# Nanobody variants against a DUF7574 domain-containing protein

The target is a DUF7574 domain-containing protein.

Target sequence: MTYGNYNNLNLTEVVEVSTYRECYDWRVLGVWWHEETNSYRVSTDAGCSCNSPWEYRKSLEDYGPPLTYVEARTKIQKEHFDPDCFSEKLDAIEKLVQFERNRQV

Starting nanobody, numbered sequentially along the chain: QLQLVETGGGLVKPGGSLRLSCVVSGFVDSNAPAAWVRQAPGKELEWVSSISPLLDIIVYEDSVKGRFTISTDNAKNTLYLQMSSLKPEDTAVYYCARRASPDDKRPYWGQGTQVTVSS

This is the structural model for those sequences.
């Protein structure tokens, strides 16, 4: 269940992946599309068993600045992922590329 | 199980070229994604380039784009990284990583090959 309020902000989820593998702590990276500003948002969040991803994000600005496709891809590429999450980084890049291809059709 | 062995590293002068090879033993789906990752002394692992044959996607880290080329030779079960216009900041241990199939999220890693770029 998603506790963040990004649906009310008219953000379309492109992908959400774990960047860290532990039993009690979580770290995630999310990518959204915002149609009104024609932009991507890329953001990271971290927490523990006591809360959920994006739970404290209330406004559009809390999801990051507006990004172009190239800027969003670069932000994913430069983000630290634990070595065990290599597949998650690839998955995020692939989902972003697929979303951009489909958006331009 | 997959075993990955990187070769082709060495000492090279700035502006030089090297080709790294990663030979995979064991079965690998030709559509399985693969990547090159590097670690410079005292730095964290840095993703360099990836190839996703199933999706027809090749991506490069910005600082190597135009200088490095990733490719595969499925007949030889080999992943390549052609490096040109090498700079001292490219000095690192280079690792290959590969999944056994597009659906298997578990990555397999090689032991790395050293690339040193200095005058």
């Amino acid at each position: 269940m998603t506790y963040g309020n990004y649906n009310n902000l008219n953000l379309t989820e492109v992908v959400e992946v774990s960047t860290y593998r532990e039993c009690y702590d979580w770290r995630v990276l999310g990518v959204w599309w915002h149609e009104e500003t024609n932009s991507y948002r890329v953001s990271t969040d971290a927490g523990c068993s006591c809360n959920s991803p994006w739970e404290y994000r209330k406004s559009l600005e809390d999801y990051g600045p507006p990004l172009t496709y190239v800027e969003a891809r670069t932000k994913i590429q430069k983000e630290h992922f634990d070595p065990d999450c290599f597949s998650e980084k690839l998955d995020a890049i692939e989902k972003l590329v697929q979303f951009e291809r489909n958006r331009q059709v | 199980q997959l075993q990955l062995v990187e070769t082709g590293g060495g000492l090279v002068k700035p502006g030089g070229s090297l080709r790294l090879s990663c030979v995979v033993s064991g079965f690998v789906d030709s559509n399985a994604p693969a990547a090159w990752v590097r670690q410079a002394p005292g730095k964290e692992l840095e993703w360099v380039s990836s190839i996703s044959p199933l999706l027809d996607i090749i991506v490069y880290e910005d600082s190597v784009k135009g200088r490095f080329t990733i490719s595969t030779d499925n007949a030889k079960n080999t992943l390549y990284l052609q490096m040109s216009s090498l700079k001292p900041e490219d000095t690192a241990v280079y690792y290959c990583a590969r999944r056994a199939s597009p659906d298997d999220k578990r990555p397999y890693w090689g032991q790395g090959t050293q690339v040193t770029v200095s005058s």

All structures and binding effects here are computed predictions that only experiments could confirm.

## V59Y

Tyrosine replaces the binder's framework residue V59, which rests against target I93. The variant is less likely to bind, by the model, so the starting sequence remains the working design. No reliable binding geometry emerges, but the aromatic ring may be too bulky for this site.

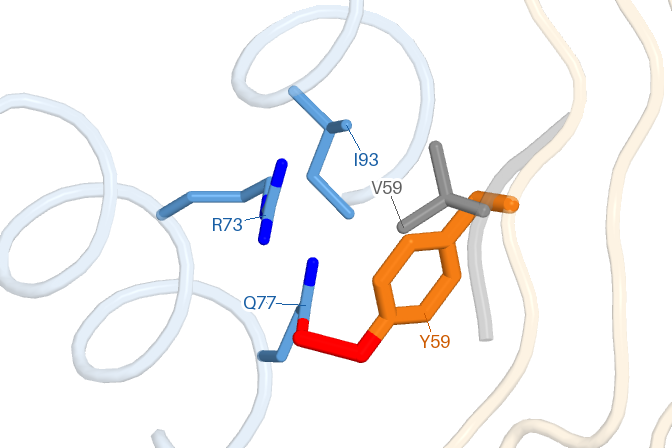
V59Y near target R73, Q77 and I93, with the old side chain gray, the new one orange and target residues blue. In every panel, a dashed line is a polar contact in that particular model; some don't hold up in repeat predictions, and the text doesn't count them.

## A35V and I57E

Two binder residues change together: A35 in CDR1, which touches target F86, and I57 in CDR2, which lies against target E94 and V97. Predicted affinity falls, and neither replacement is kept. The complex is too uncertain to interpret. Glutamate could be repelled by E94, although the pairing prevents blaming either change alone.

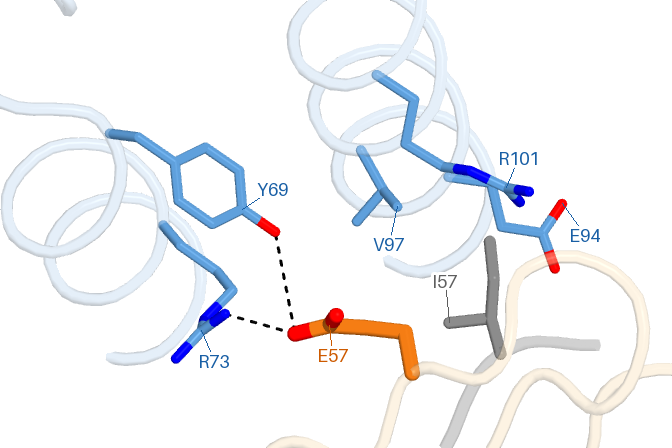
I57E with target Y69, R73, E94, V97 and R101.

## R99H

In CDR3, R99 only grazes target S87 and E94, and this variant makes it histidine. Predicted binding is about the same, and the working design keeps arginine. The histidine lies against target F86 and S87. Elsewhere, binder D62 forms a salt bridge with target K78, while binder P107 and W109 meet target F86 and P83, respectively. These added contacts bring no evident advantage.

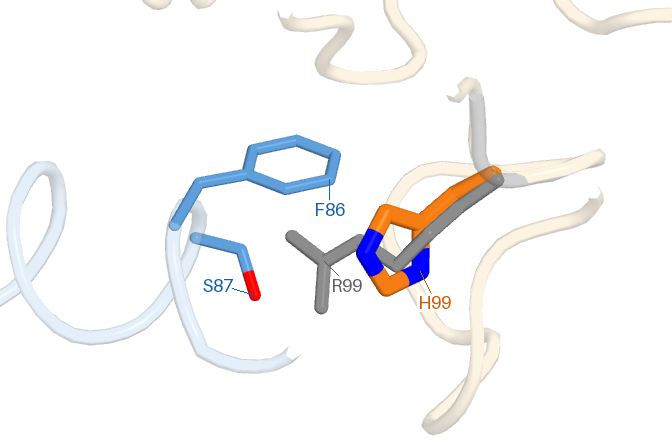
R99H with target F86 and S87, the old binder superimposed on the new pose.

## I57N

Asparagine replaces binder I57, the CDR2 residue lying against target E94 and V97. The result is a predicted loss, so isoleucine stays. The model cannot place this variant with confidence. A polar amide probably covers the hydrophobic V97 less well than isoleucine does.

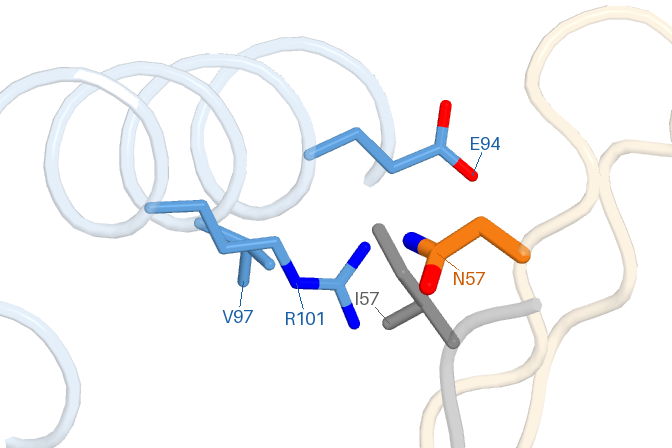
I57N beside target E94, V97 and R101.

## V59L

Framework V59, in contact with target I93, becomes the slightly longer leucine. Predicted affinity holds roughly steady, and valine is retained. Leucine preserves the I93 contact, and binder P33 now meets target L90. The site seems to tolerate a modestly larger aliphatic group better than it does tyrosine.

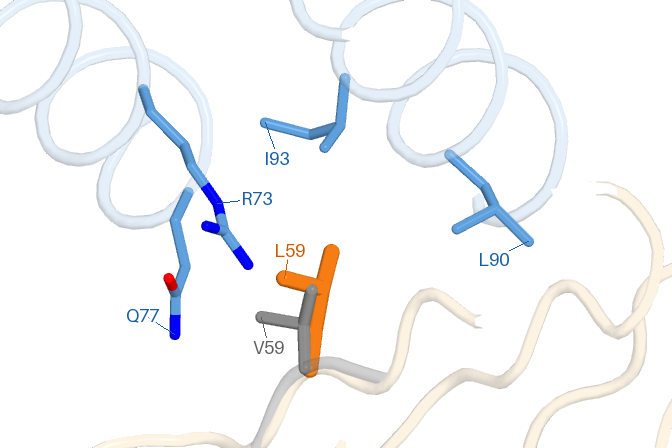
V59L with target R73, Q77, L90 and I93, the old binder superimposed on the new pose.

## L55H

Histidine replaces L55 in CDR2, which leans on target E94 and Q98 and has a backbone hydrogen bond to target R101. Predicted affinity rises, and L55H enters the working design. Histidine keeps those contacts and adds hydrogen bonds to E94 and Q98. Its ring likely suits this polar stretch of helix because it both covers the surface and offers hydrogen-bonding atoms.

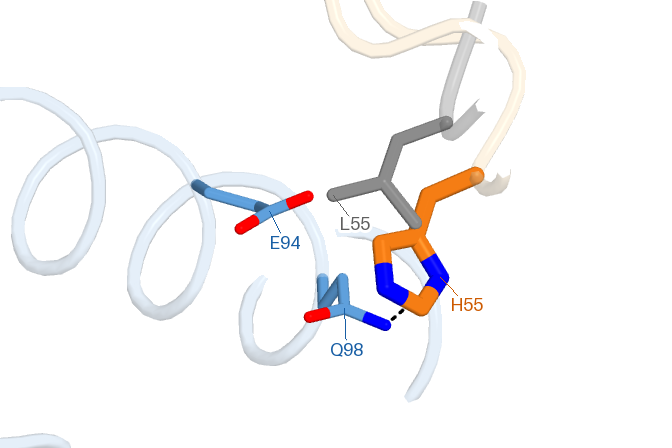
L55H beside target E94 and Q98.

## P107E

P107 in CDR3, which brushes target P83, D84 and S87, becomes glutamate. A large predicted loss follows, and proline stays. With no dependable structure, the cause is uncertain. The new charge may be repelled by D84, or the loop may need proline's rigidity.

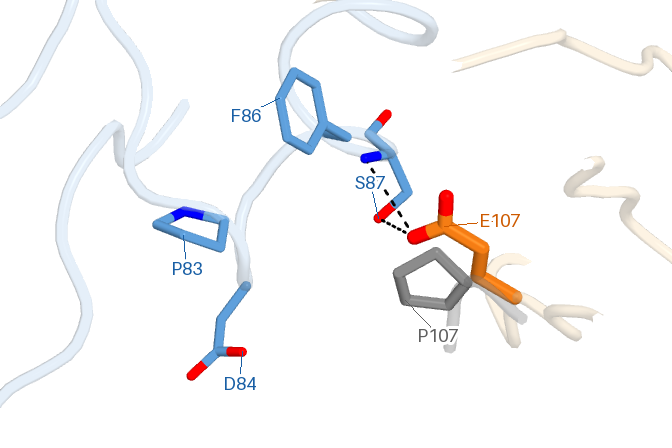
P107E near target P83, D84, F86 and S87.

## A35F

Phenylalanine replaces A35, the small CDR1 residue touching target F86. By the model, this variant is less likely to bind, and it is set aside. The ring reaches target F86 and L90, and binder P33, L45 and S52 gain contacts. However, binder W47 leaves F86 and binder H55 loses its hydrogen bond to target E94. Accommodating the ring may cost more than its contacts return.

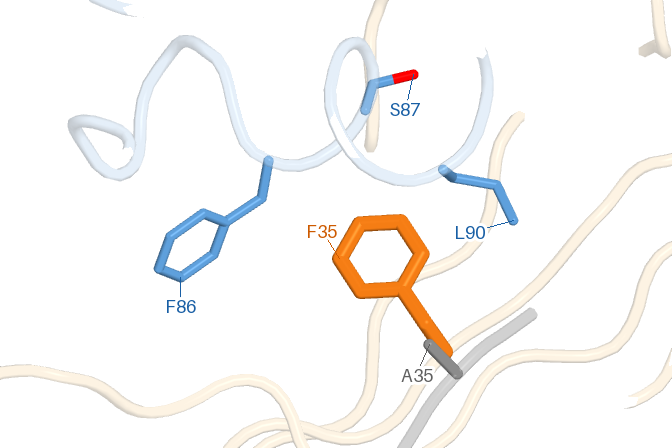
A35F with target F86, S87 and L90.

## R99Y

In the working design, CDR3 residue R99 hydrogen-bonds to target S87 and forms a salt bridge with target D91. With tyrosine in its place, predicted affinity falls sharply, so arginine remains. Tyrosine touches S87 but makes neither bond. Binder V37 and W47 lose target F86, and binder H55 loses its backbone bond to target R101. Although binder W47 and S50 find new contacts, binder R106 approaches the like-charged target R21. The loss plausibly reflects this wider rearrangement as well as the missing salt bridge.

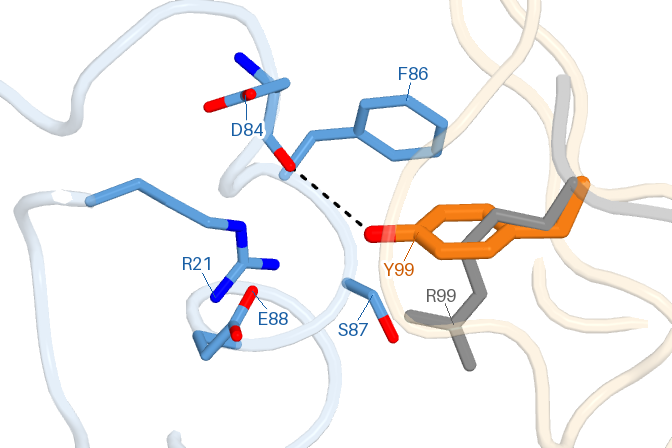
R99Y with target R21, D84, F86, S87 and E88, the old binder superimposed on the new pose.

## K105Y

Tyrosine replaces K105 in CDR3, which has a salt bridge with target D91 and a backbone hydrogen bond to target S87. The model finds the variant much less likely to bind, and lysine stays. A hydrogen bond to D91 takes the place of both interactions. Binder W47 also loses target F86, and binder H55 its bond to target E94. A neutral ring probably suits this acidic neighborhood less well than a flexible, positive side chain.

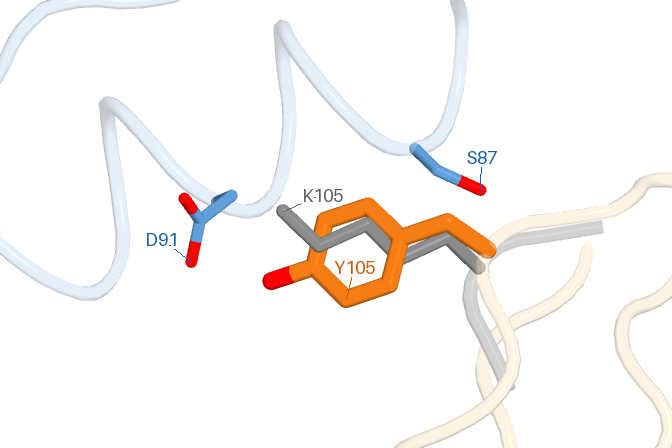
K105Y beside target S87 and D91.

## S52A and H55G

Both replacements shorten CDR2 side chains. Binder S52 hydrogen-bonds to target E94, while binder H55 lies against and bonds to target E94 and Q98, with a backbone bond to R101. The predicted loss is large, and neither change is carried forward. No trustworthy pose results. Removing both polar groups may release CDR2 from the helix, and glycine may loosen the loop, but the effects cannot be separated.

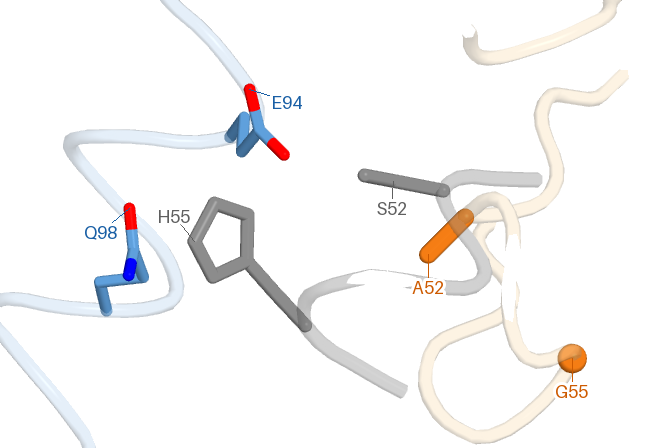
S52A and H55G with target E94 and Q98, the variant superimposed on the earlier design's pose.

## A35Y and K105R

Tyrosine replaces A35, the CDR1 contact with target F86, and arginine replaces K105, the CDR3 partner of target S87 and D91. Together they give a predicted gain, and both join the working design.

Y35 rests on target L90 and hydrogen-bonds to target E94, whereas R105 hardly reaches D91. Binder L45 meets F86, binder W47 moves from F86 to target R73 and L90, and binder H55 lets go of E94. Tyrosine's hydroxyl, which phenylalanine lacks, may explain the gain, though this variant isolates neither replacement.

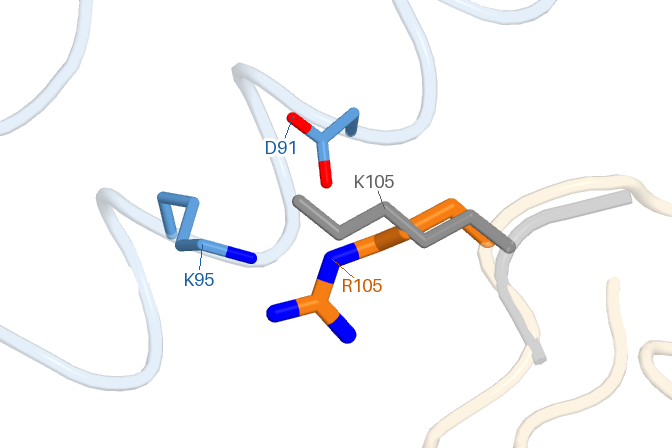
K105R near target D91 and K95.

## P33R

CDR1 residue P33, which sits against target E94, becomes arginine. Predicted affinity falls, leaving the working design unchanged. Arginine still touches E94, and binder R99 gains a salt bridge with target D91. However, binder H55 and I57 lose contact with target Q98, and H55 loses its backbone bond to target R101. Arginine's bulk, or the loss of proline's constraint, may unsettle neighboring residues.

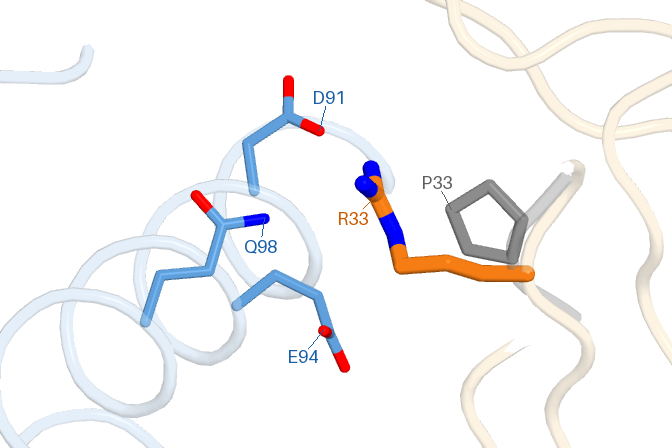
P33R with target D91, E94 and Q98.

## S52Q

Glutamine replaces S52 in CDR2, which by now makes only glancing contact with target E94. The variant is more likely to bind, by the model, and becomes the working design. Q52 lies against target E94 and Q98 and hydrogen-bonds to Q98. The longer polar side chain apparently spans a gap that serine cannot.

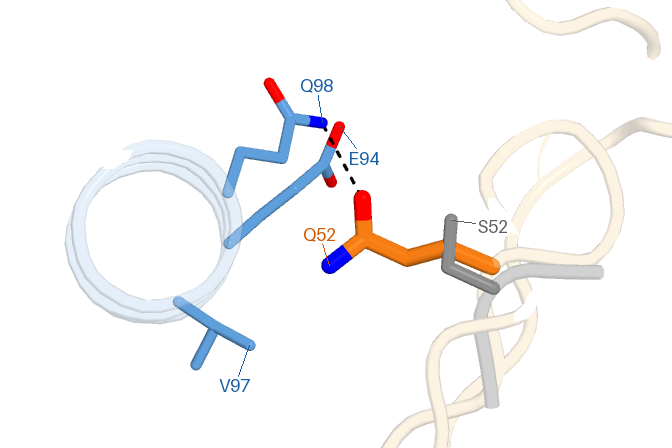
S52Q beside target E94, V97 and Q98.

## P107E with Q52 present

CDR3 residue P107 now rests against target S87 and is again replaced by glutamate. Predicted affinity drops steeply, so proline is retained. Once more the model finds no convincing arrangement. A loss in both backgrounds suggests a lasting need for proline's shape or an intolerance of negative charge here.

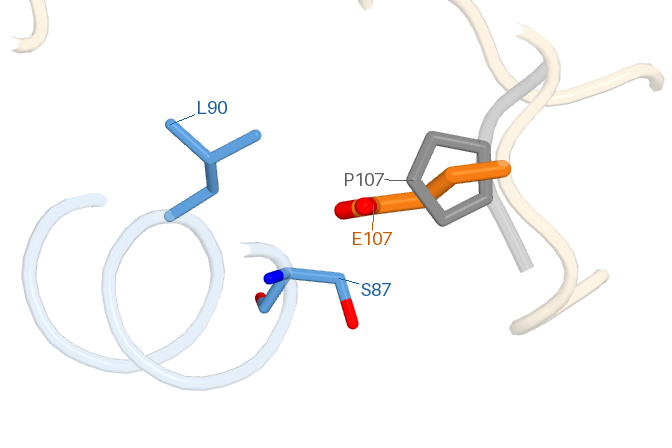
P107E with target S87 and L90, the variant superimposed on the earlier design's pose.

## P33R with Q52 present

Arginine again replaces P33 in CDR1, which now only skims target E94. This brings a predicted loss and is not kept. R33 forms a salt bridge with E94, but binder R99 loses its own bridge to that residue. Arginine again appears to disturb a neighbor, this time by competing for its partner.

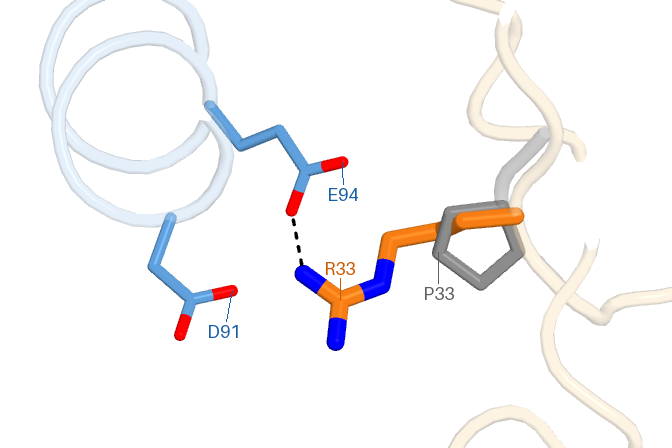
P33R near target D91 and E94.

## R105K

CDR3 residue R105, which has no consistent target contact in the working design, reverts to lysine. Predicted binding is essentially unchanged, and arginine stays. Lysine makes only faint contact with target D91. The two positive residues seem interchangeable here, which points to A35Y as the likelier source of the earlier paired gain.

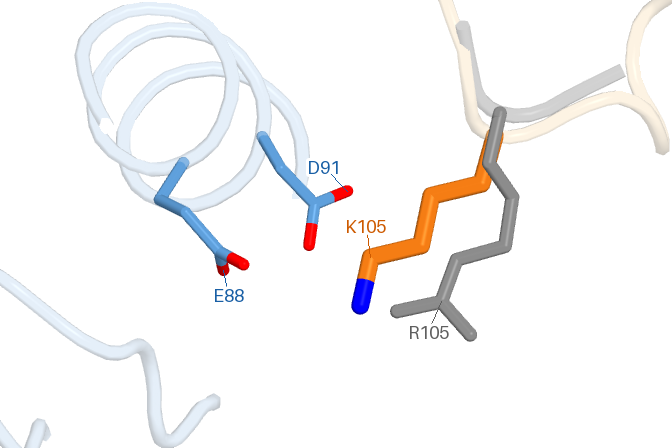
R105K near target E88 and D91.

## Y35N

Asparagine replaces Y35 in CDR1, which touches target L90 and hydrogen-bonds to target E94. The model rates the variant about as likely to bind, and the working design keeps tyrosine. Asparagine reproduces both interactions, while binder V37 also reaches L90. This combination of contacts may matter more than an aromatic ring.

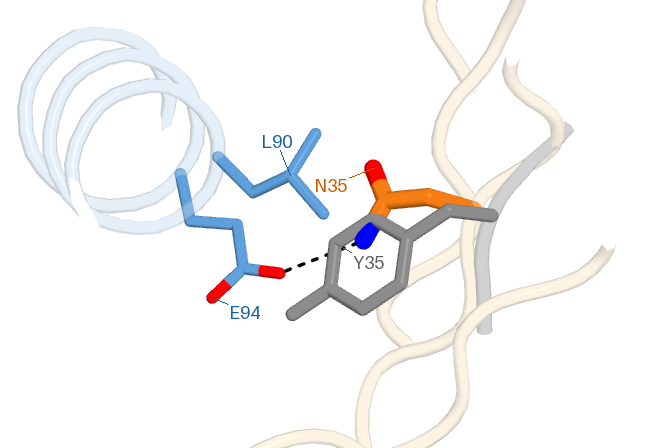
Y35N beside target L90 and E94.

## Y35Q

Binder Y35, with the same contacts to target L90 and E94, becomes glutamine. Predicted affinity falls a long way, and tyrosine remains. The model gives no reliable placement, so contacts cannot explain why glutamine, only one methylene longer, fares so differently from asparagine.

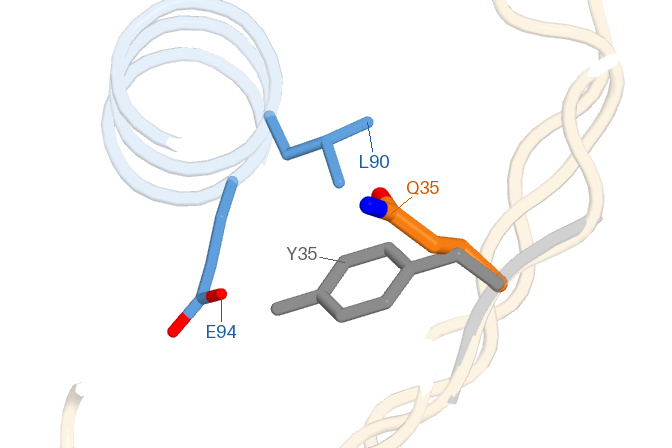
Y35Q with target L90 and E94, the variant superimposed on the earlier design's pose.

## A35Y, S52Q, L55H and K105R together

The best design overall carries these four replacements: QLQLVETGGGLVKPGGSLRLSCVVSGFVDSNAPAYWVRQAPGKELEWVSSIQPLHDIIVYEDSVKGRFTISTDNAKNTLYLQMSSLKPEDTAVYYCARRASPDDRRPYWGQGTQVTVSS

By the model, it is far more likely to bind than the starting nanobody, though confidence in its predicted interface is only moderate.

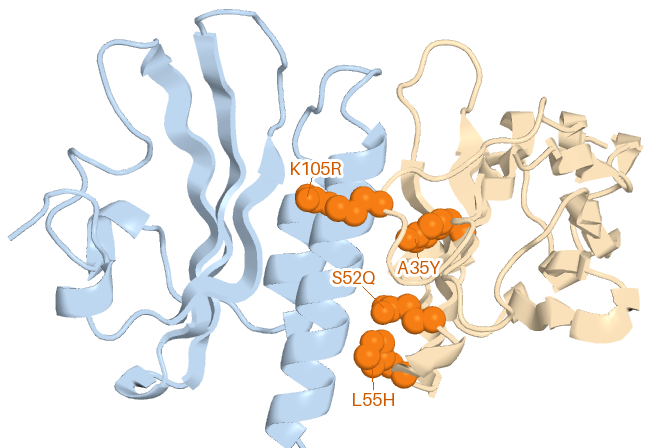
The whole final complex, with the target pale blue, the binder pale orange and side chains that differ from the start as orange spheres.

## What the predictions favor

The predictions favor hydrophobic cover for the target's helical residues F86, L90, I93 and V97. Binder framework residues V37, L45, W47, V59 and W109 supply much of it, together with I57 in CDR2. Of these, only 57 and 59 are varied: isoleucine is preferred to asparagine at 57, and valine or leucine to tyrosine at 59. Binder E44 and D62, also untested, add polar links to target H80 and R73, respectively.

Around target E94 and Q98, the model prefers side chains that both cover the surface and can hydrogen-bond: glutamine at binder position 52, histidine at 55, and tyrosine or asparagine at 35. Backbone hydrogen bonds tie CDR2 to target R101. In CDR3, the favored residues are proline at 107, lysine or arginine at 105, and arginine at 99, where histidine is also tolerated in the starting design.

The predictions argue against phenylalanine or glutamine at binder position 35, arginine at 33, tyrosine at 99 or 105, and glutamate at 107. They also disfavor the pairs A35V with I57E and S52A with H55G. A new contact is best weighed against those it displaces, since several variants gain contacts and still lose predicted affinity.